Editing an antibody Fv against a bacterial alcohol dehydrogenase 2

The target, bacterial alcohol dehydrogenase 2 or possibly one domain of it, had this sequence: MAFNNASLGYVHAIAHQYGGYYNLPHGVCNAILLPAVQEFNAKVAAKQLKDCAKFMGVDVSGMSDDEGAAACIAAIRKLSADVNIPKGFTELGAKEEDFDILATNALKDACGATNPIQATHDEIKAILAKVM

The starting antibody was: VH: QVQLQQPGTDLVKPGASVKLSCKASGYPFTFQFLHWVKQRPGQGLEWIGNILTYNGKTNQNEKFKNKATLTVDKSSSTAYMHLSSLTSEDSAVYYCAIHLKGEHYWGQGTTLTVSS VL: DIVMTQSQKFMSTSVGDRVSVTCKASQNIDNYLAWYQQKPGQSPKALIYSASNRYSGVPDRFTGSGSGTDFTLTISDVQSEDLTEYFCEQSRKLPRTFGGGTKLEIK

Modelled complex:
Amino acid sequence: MAFNNASLGYVHAIAHQYGGYYNLPHGVCNAILLPAVQEFNAKVAAKQLKDCAKFMGVDVSGMSDDEGAAACIAAIRKLSADVNIPKGFTELGAKEEDFDILATNALKDACGATNPIQATHDEIKAILAKVM
Amino acid sequence: QVQLQQPGTDLVKPGASVKLSCKASGYPFTFQFLHWVKQRPGQGLEWIGNILTYNGKTNQNEKFKNKATLTVDKSSSTAYMHLSSLTSEDSAVYYCAIHLKGEHYWGQGTTLTVSS
Amino acid sequence: DIVMTQSQKFMSTSVGDRVSVTCKASQNIDNYLAWYQQKPGQSPKALIYSASNRYSGVPDRFTGSGSGTDFTLTISDVQSEDLTEYFCEQSRKLPRTFGGGTKLEIK
Repeated sequence: MAFNNASLGYVHAIAHQYGGYYNLPHGVCNAILLPAVQEFNAKVAAKQLKDCAKFMGVDVSGMSDDEGAAACIAAIRKLSADVNIPKGFTELGAKEEDFDILATNALKDACGATNPIQATHDEIKAILAKVM
Repeated sequence: QVQLQQPGTDLVKPGASVKLSCKASGYPFTFQFLHWVKQRPGQGLEWIGNILTYNGKTNQNEKFKNKATLTVDKSSSTAYMHLSSLTSEDSAVYYCAIHLKGEHYWGQGTTLTVSS
Repeated sequence: DIVMTQSQKFMSTSVGDRVSVTCKASQNIDNYLAWYQQKPGQSPKALIYSASNRYSGVPDRFTGSGSGTDFTLTISDVQSEDLTEYFCEQSRKLPRTFGGGTKLEIK
């Protein structure tokens, strides 16, 4: 994967569910999930995401932390498109009818403990919807 | 060299809509926030919002959410602001602005007059 | 919204003087403050970013200082072209907000 996947938070927790439930490669699942999960994390981690944008070569001068976080998310999505990561899980066989069980099991995953903000079941399902 | 080109004036009637333009040149129009700012005499400067040129995502001042709609056209390197339901309170100079490589560039502004 | 207050709408000064324009934020904005100059009939010109850093081409006589809530633009050795209007802007939190402006006039 062309982007750093050292995070153990909800990127990994949700990727485990897609990998197990649909038999998908973990790295591809991480890459698809990364921008949507970090968009959720921007509620409390906007400054850190702005710093990541700077590392990725984005000119963040003059940006607020929220603007820098949005630029980071956009830069991640651009990188994923440039290296042909699938746009979402629908083309990989994921179905909306599975959201309840995927979200329930993702919240049980120990990797979620390291995520900078804790999500409700509905918030996880909202992330699942964004990555279809 | 970096330029943000705006029409100098526009005259419109109350109740109408207008689409203000900001044409960028001298740099790649790919990945910057382009800001819109309103200035009325004696009222100072108000930030309307911005748009990320890469994907068209906006941050908008709540005060203007029902007044202004921001878009970009990458093929023409042009940002647009659509103002609706115009009243005399919308008569102002409207600027576009960007930060690029540690510098801050402003357009010359469009003077919008809303008159019966 | 974060309110930016420039308490002095007008200030009188003379060429060669030292003058300070103040700007106060309604809450902590760290150093996310910019200063702009605007001459009549012209667009704003950016002077200072991050509270204290001059943009390229801005004369050394312009100095920004402060952090948190209290900020100052100091003009040493005032020139005749400096007798115009100055605005602060915060970029810490959206929406971005401007101070009401301070006009420097000849004494």

Numbering runs sequentially along each chain, and residues without a VH or VL label are the target's. The site comprised a loop spanning Val58 to Ser64, the acidic run of Asp65, Asp66 and Glu67, and a helical face bearing Ala70, Ala71, Ala74, Ala75 and Lys78. Initially, VH covered the loop and helical face, VL met Asp65, and both reached Glu67. All structures and binding effects here were computed, with none measured.

1. With VH F31W and K101N introduced, predicted affinity rose. In CDR-H1, VH Trp31 lay against Val58, Ala74 and Ala75, much as phenylalanine had, though without the Ala71 contact. VH Asn101 in CDR-H3 kept the backbone hydrogen bond to Asp59, and VL Leu94 gained contact with Asp66. A broader ring may suit the nonpolar patch, but the edits were not separated. This mutant became the working design.

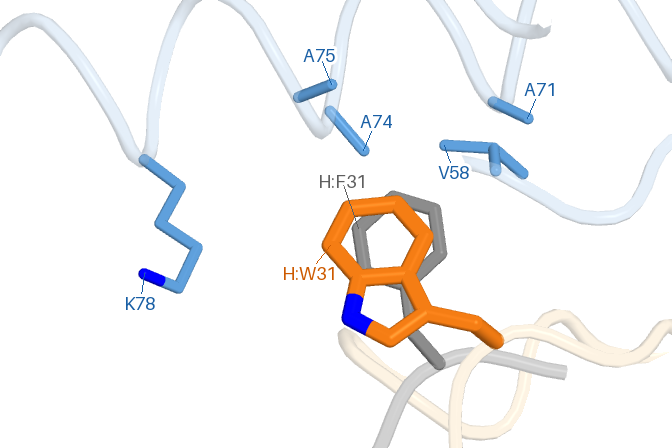
VH F31W near target Val58, Ala74 and Ala75, with the old side chain gray, the new one orange and target residues blue. Each close-up shows one of several predicted models, with close polar atoms joined by dashes; some don't hold up in repeat predictions, and the text doesn't count them.

2. VH W31Q with VL S91H gave a much worse predicted binder. No reliable pose emerged. Glutamine removed the ring covering Val58 and the alanines, plausibly a costly loss, while histidine replaced a CDR-L3 serine that had only grazed Ser64 and Asp65.

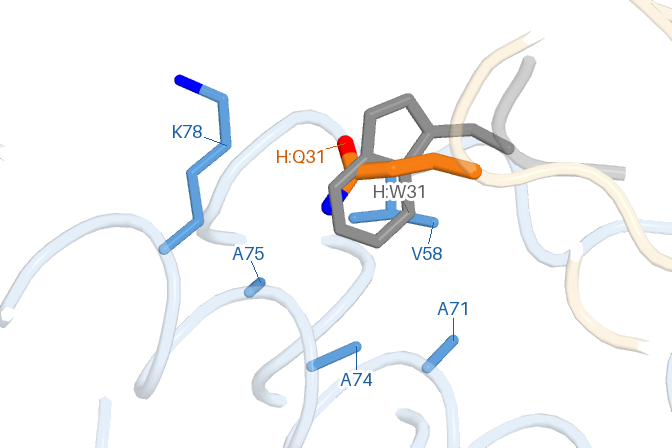
VH W31Q near target Val58, Ala74 and Ala75.

3. With VH N55Y and VL R96Y, modelled affinity fell sharply. The complex could not be placed with confidence. VH Asn55 in CDR-H2 had only brushed Ala74, but VL Arg96 in CDR-L3 had paired with Glu67 and hydrogen-bonded to the Gly62 backbone. Losing that positive charge seemed the likelier cause.

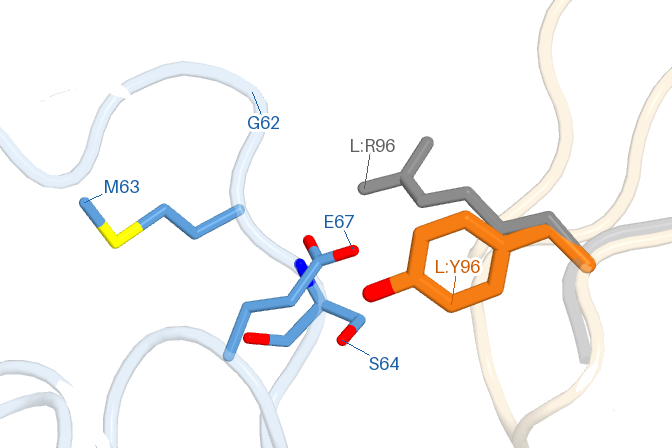
VL R96Y laid onto the earlier pose, near target Gly62 and Glu67.

4. After VH L100R and VL L94K, predicted binding deteriorated greatly against the working design. The pose became uncertain. VH Leu100 had skimmed Asp59 and Ser61, and VL Leu94 had rested on Asp66 and Glu67. Adding positive charges near acids was apparently not enough.

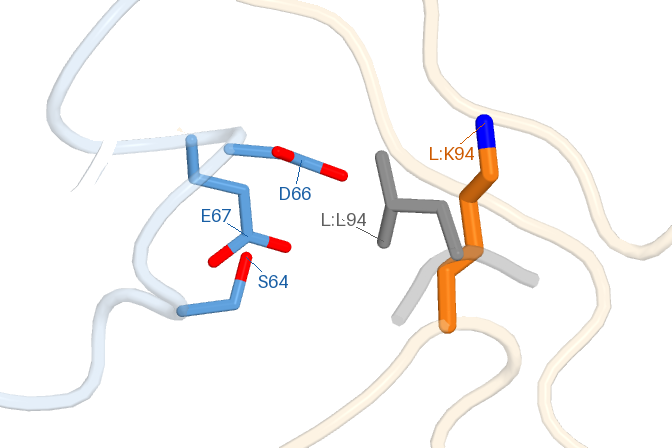
VL L94K near target Asp66 and Glu67.

5. With VH K57Y and N59K introduced in CDR-H2, computed affinity increased. VH Lys57 had made no lasting contact, whereas tyrosine settled against Ala70, whose methyl group offered a nonpolar surface. VH Lys59 gave up asparagine's faint touch on Glu67. The new packing was a plausible explanation, and both edits were carried forward.

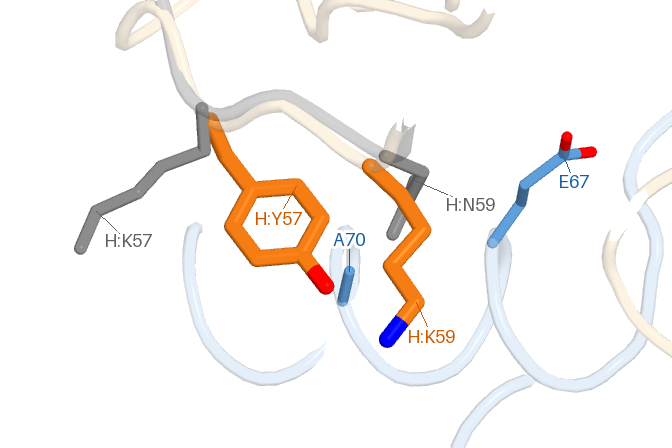
VH K57Y and N59K near target Glu67 and Ala70.

6. VH W31Y with F33Y made a far poorer predicted binder. No dependable pose was found. These CDR-H1 rings had covered the Val58 and alanine patch and the Met63 and Glu67 side chains, respectively. Hydroxyl groups may have been hard to accommodate in such close packing.

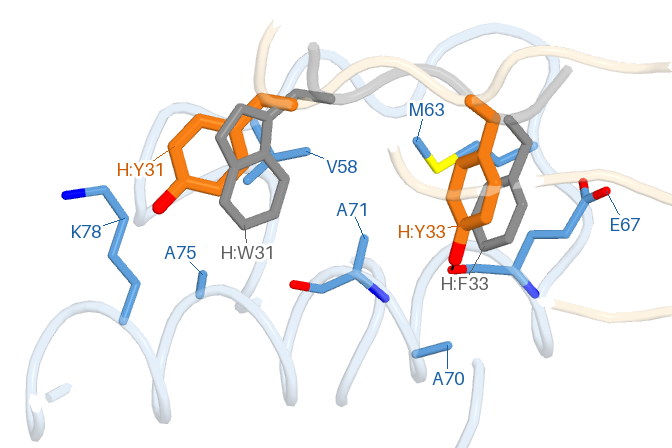
VH W31Y and F33Y near target Val58, Met63, Glu67 and Ala75.

7. With VH L100I and VL Y32F, expected affinity dropped steeply. VH Ile100 stayed at the fringe of Asp59, like leucine. In CDR-L1, however, VL Tyr32 had both packed against Asp65 and hydrogen-bonded to it, and phenylalanine scarcely reached it. That pointed to the missing hydroxyl.

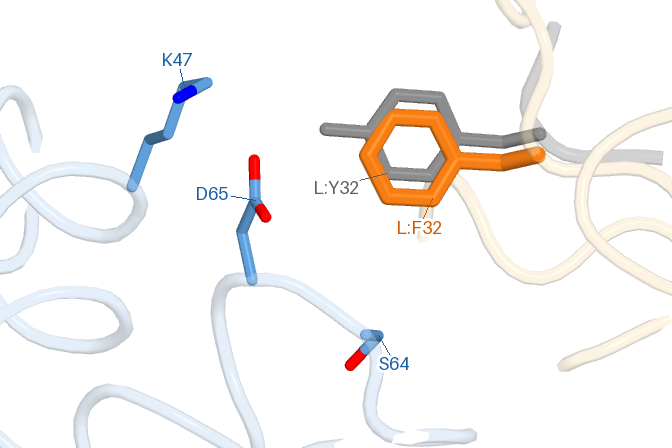
VL Y32F near target Ser64 and Asp65.

8. Following VH F33Y and VL L94H, modelled binding fell far below the working design. VH Tyr33 retained the packing on Met63 and Glu67 and added a hydrogen bond to the Glu67 backbone. VL His94 also bonded to and packed against Glu67, where leucine's contact had been light. These gains did not explain the loss.

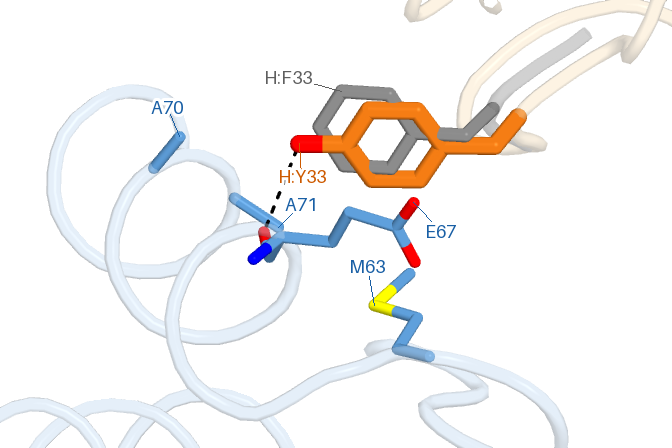
VH F33Y near target Met63 and Glu67.

9. With VH W31F and H99F introduced, predicted affinity declined. VH Phe31 held Val58, Ala74 and Ala75, exchanging Ala71 for Lys78. VH Phe99 in CDR-H3 lay on Ser61 and Gly62, as histidine had. Either a smaller ring on the helix or a less polar one on the loop could have contributed.

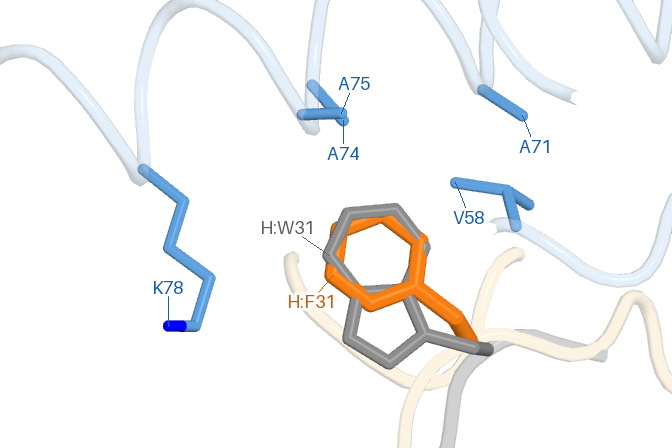
VH W31F near target Val58, Ala74, Ala75 and Lys78.

10. VH F33M with Y54L yielded a much weaker computed binder. VH Met33 still met Met63 and Glu67, VH Leu54 in CDR-H2 kept Lys78 and added Ala74, and VH Asn50 gained packing on Glu67. The contacts left the result unexplained, though flat rings may fit here better than aliphatic chains.

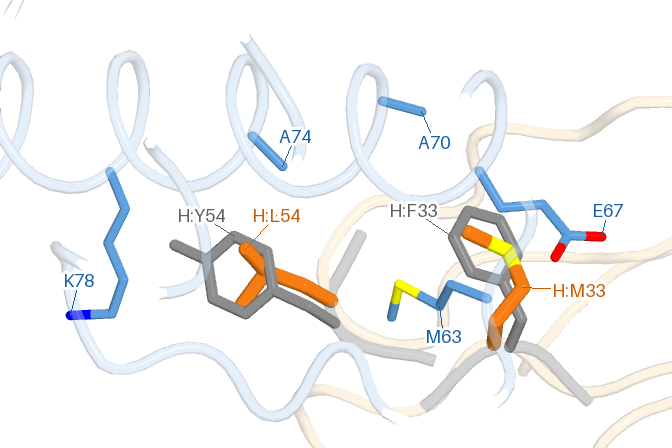
VH F33M and Y54L near target Met63, Glu67, Ala74 and Lys78.

11. With VH L52P and G102S, predicted affinity fell heavily. No convincing pose remained. VH Leu52 had lightly touched Ala70, Ala71 and Ala74, while VH Gly102 had bonded to Ser61 through its backbone. Introducing proline or removing glycine restricts backbone geometry, so either CDR might have been distorted.

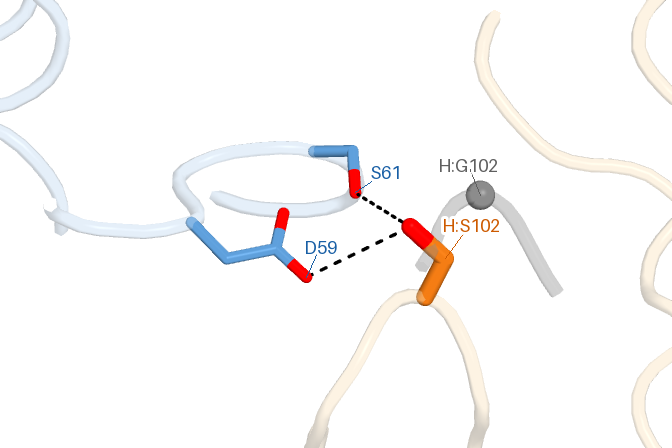
VH G102S near target Asp59 and Ser61.

12. After VH N55D and L100Y, expected binding was far weaker than for the working design. Old and new residues alike only grazed the target, VH position 55 at Ala74 and VH position 100 at Asp59. The contacts offered no explanation.

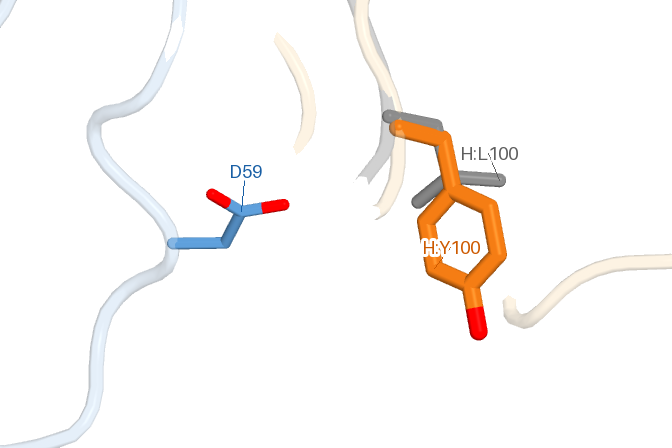
VH L100Y near target Asp59.

13. With VH Q32R and VL S91Y introduced, modelled affinity rose. VH Gln32 in CDR-H1 had lacked a steady partner, but arginine packed against Asp59 and formed a salt bridge with it. VL Tyr91 extended serine's light touch on Ser64 to Gly62 and Met63. The charge pair seemed the likelier contributor, and both edits joined the working design.

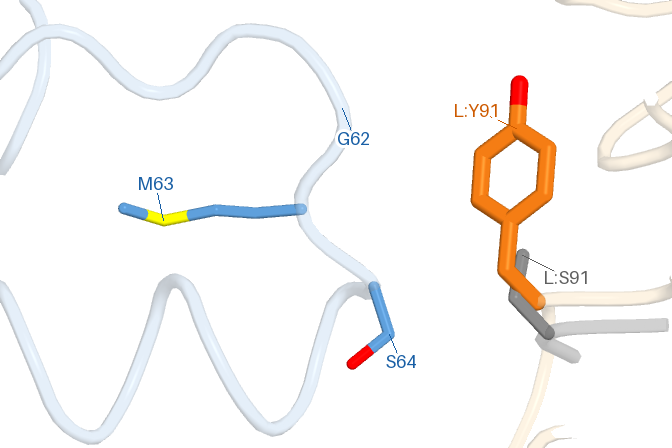
VL S91Y near target Gly62, Met63 and Ser64.

14. VL L94I with R96K produced a far worse predicted binder. VL Lys96 kept the Glu67 salt bridge but lost the bond to the Gly62 backbone, suggesting that arginine's branched tip served both partners. VL Ile94 loosened leucine's packing on Asp66 and Glu67, and VH Arg32 stopped packing against Asp59.

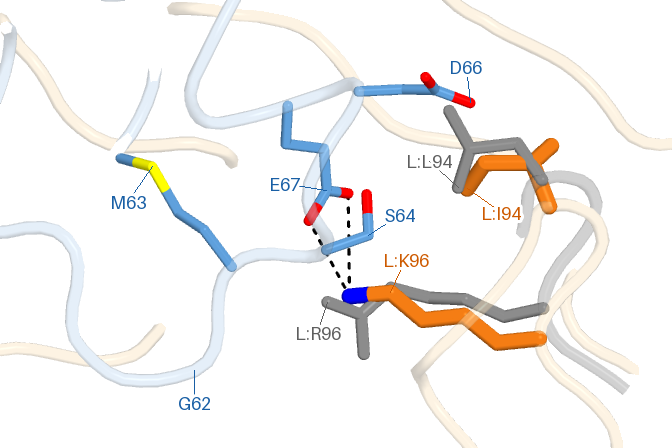
VL R96K and L94I near target Gly62, Asp66 and Glu67.

15. With VL Y32R and L94Y, computed affinity dropped sharply. VL Arg32 replaced tyrosine's hydrogen bond and packing with a salt bridge to Asp65, but VL Arg92 lost its own, perhaps through competition. VL Tyr94 preserved the packing on Asp66 and Glu67, and VL Tyr91 moved onto Ser64.

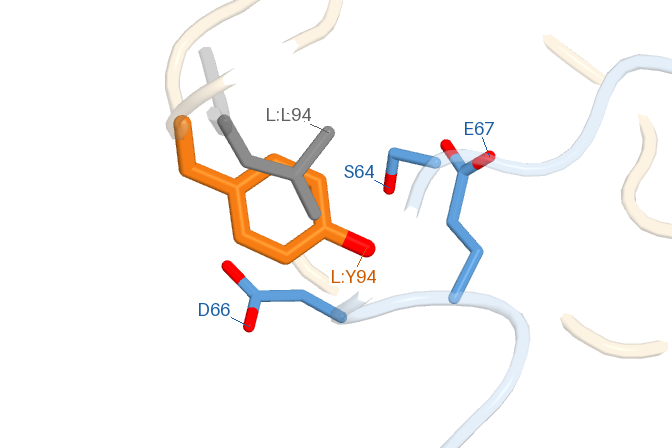
VL L94Y near target Asp66 and Glu67.

16. Following VH L52R and N101A, predicted binding deteriorated severely against the working design. The pose was unresolved. A long, charged arginine may have suited the alanines beside VH Leu52 poorly. VH Asn101 had bonded to Asp59 through its backbone, which alanine could in principle still offer.

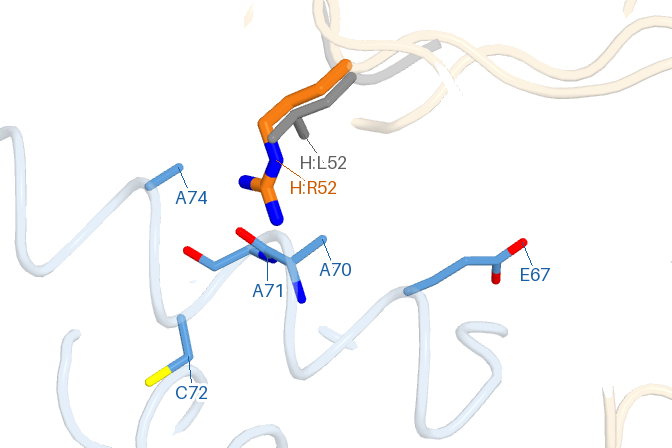
VH L52R laid onto the earlier pose, near target Ala70, Ala71 and Ala74.

17. With VL Y32I and L94E introduced, expected affinity fell greatly. No trustworthy pose resulted. Isoleucine could not supply tyrosine's hydrogen bond to Asp65, and glutamate put negative charge where leucine had met Asp66 and Glu67, probably inviting repulsion.

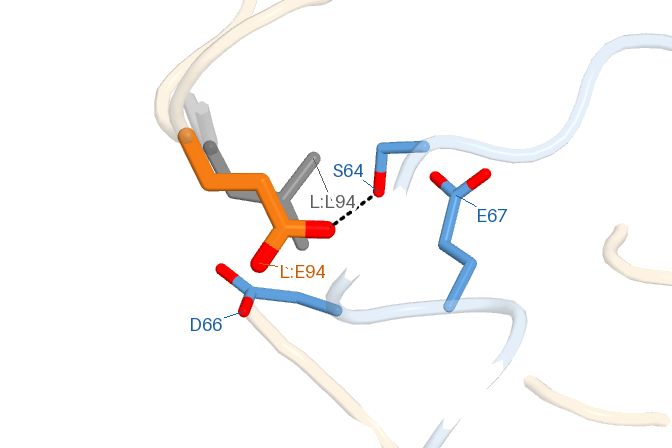
VL L94E near target Asp66 and Glu67.

The best design was mutant 13, carrying VH F31W, Q32R, K57Y, N59K and K101N with VL S91Y. It had a confidently modelled interface and was predicted to bind far better than the start.

Its sequence was: VH: QVQLQQPGTDLVKPGASVKLSCKASGYPFTWRFLHWVKQRPGQGLEWIGNILTYNGYTKQNEKFKNKATLTVDKSSSTAYMHLSSLTSEDSAVYYCAIHLNGEHYWGQGTTLTVSS VL: DIVMTQSQKFMSTSVGDRVSVTCKASQNIDNYLAWYQQKPGQSPKALIYSASNRYSGVPDRFTGSGSGTDFTLTISDVQSEDLTEYFCEQYRKLPRTFGGGTKLEIK

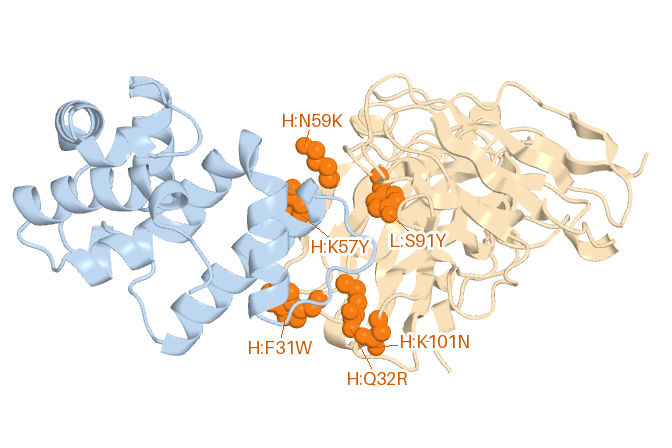
The final complex, with the target pale blue, the binder pale orange and side chains differing from the start as orange spheres.

Because edits came in pairs, preferences at single positions remained inferences. The predictions favored aromatic cover along the helix: VH Trp31 on Val58, Ala74 and Ala75, VH Phe33 on Met63 and Glu67, VH Tyr54 on Lys78 and VH Tyr57 on Ala70. On the target's loop, they favored VH His99 against Ser61 and Gly62, with backbone bonds from VH Asn101 to Asp59 and VH Gly102 to Ser61.

The acids were best served by specific partners: VH Arg32 for Asp59, VL Tyr32 and Arg92 for Asp65, and VH Asn50 and VL Arg96 for Glu67, with that arginine also reaching Gly62. VL Leu94 supplied nonpolar packing on Asp66 and Glu67.

The predictions argued against replacing VH Phe33 or VL Tyr32, Leu94 and Arg96, even conservatively, and against crowding an already paired acid with more charge. Lightly contacting VH Leu52, Asn55 and Leu100 also seemed best left alone. What they favored was keeping this core while giving unengaged neighbors a side chain matched to the nearby target surface.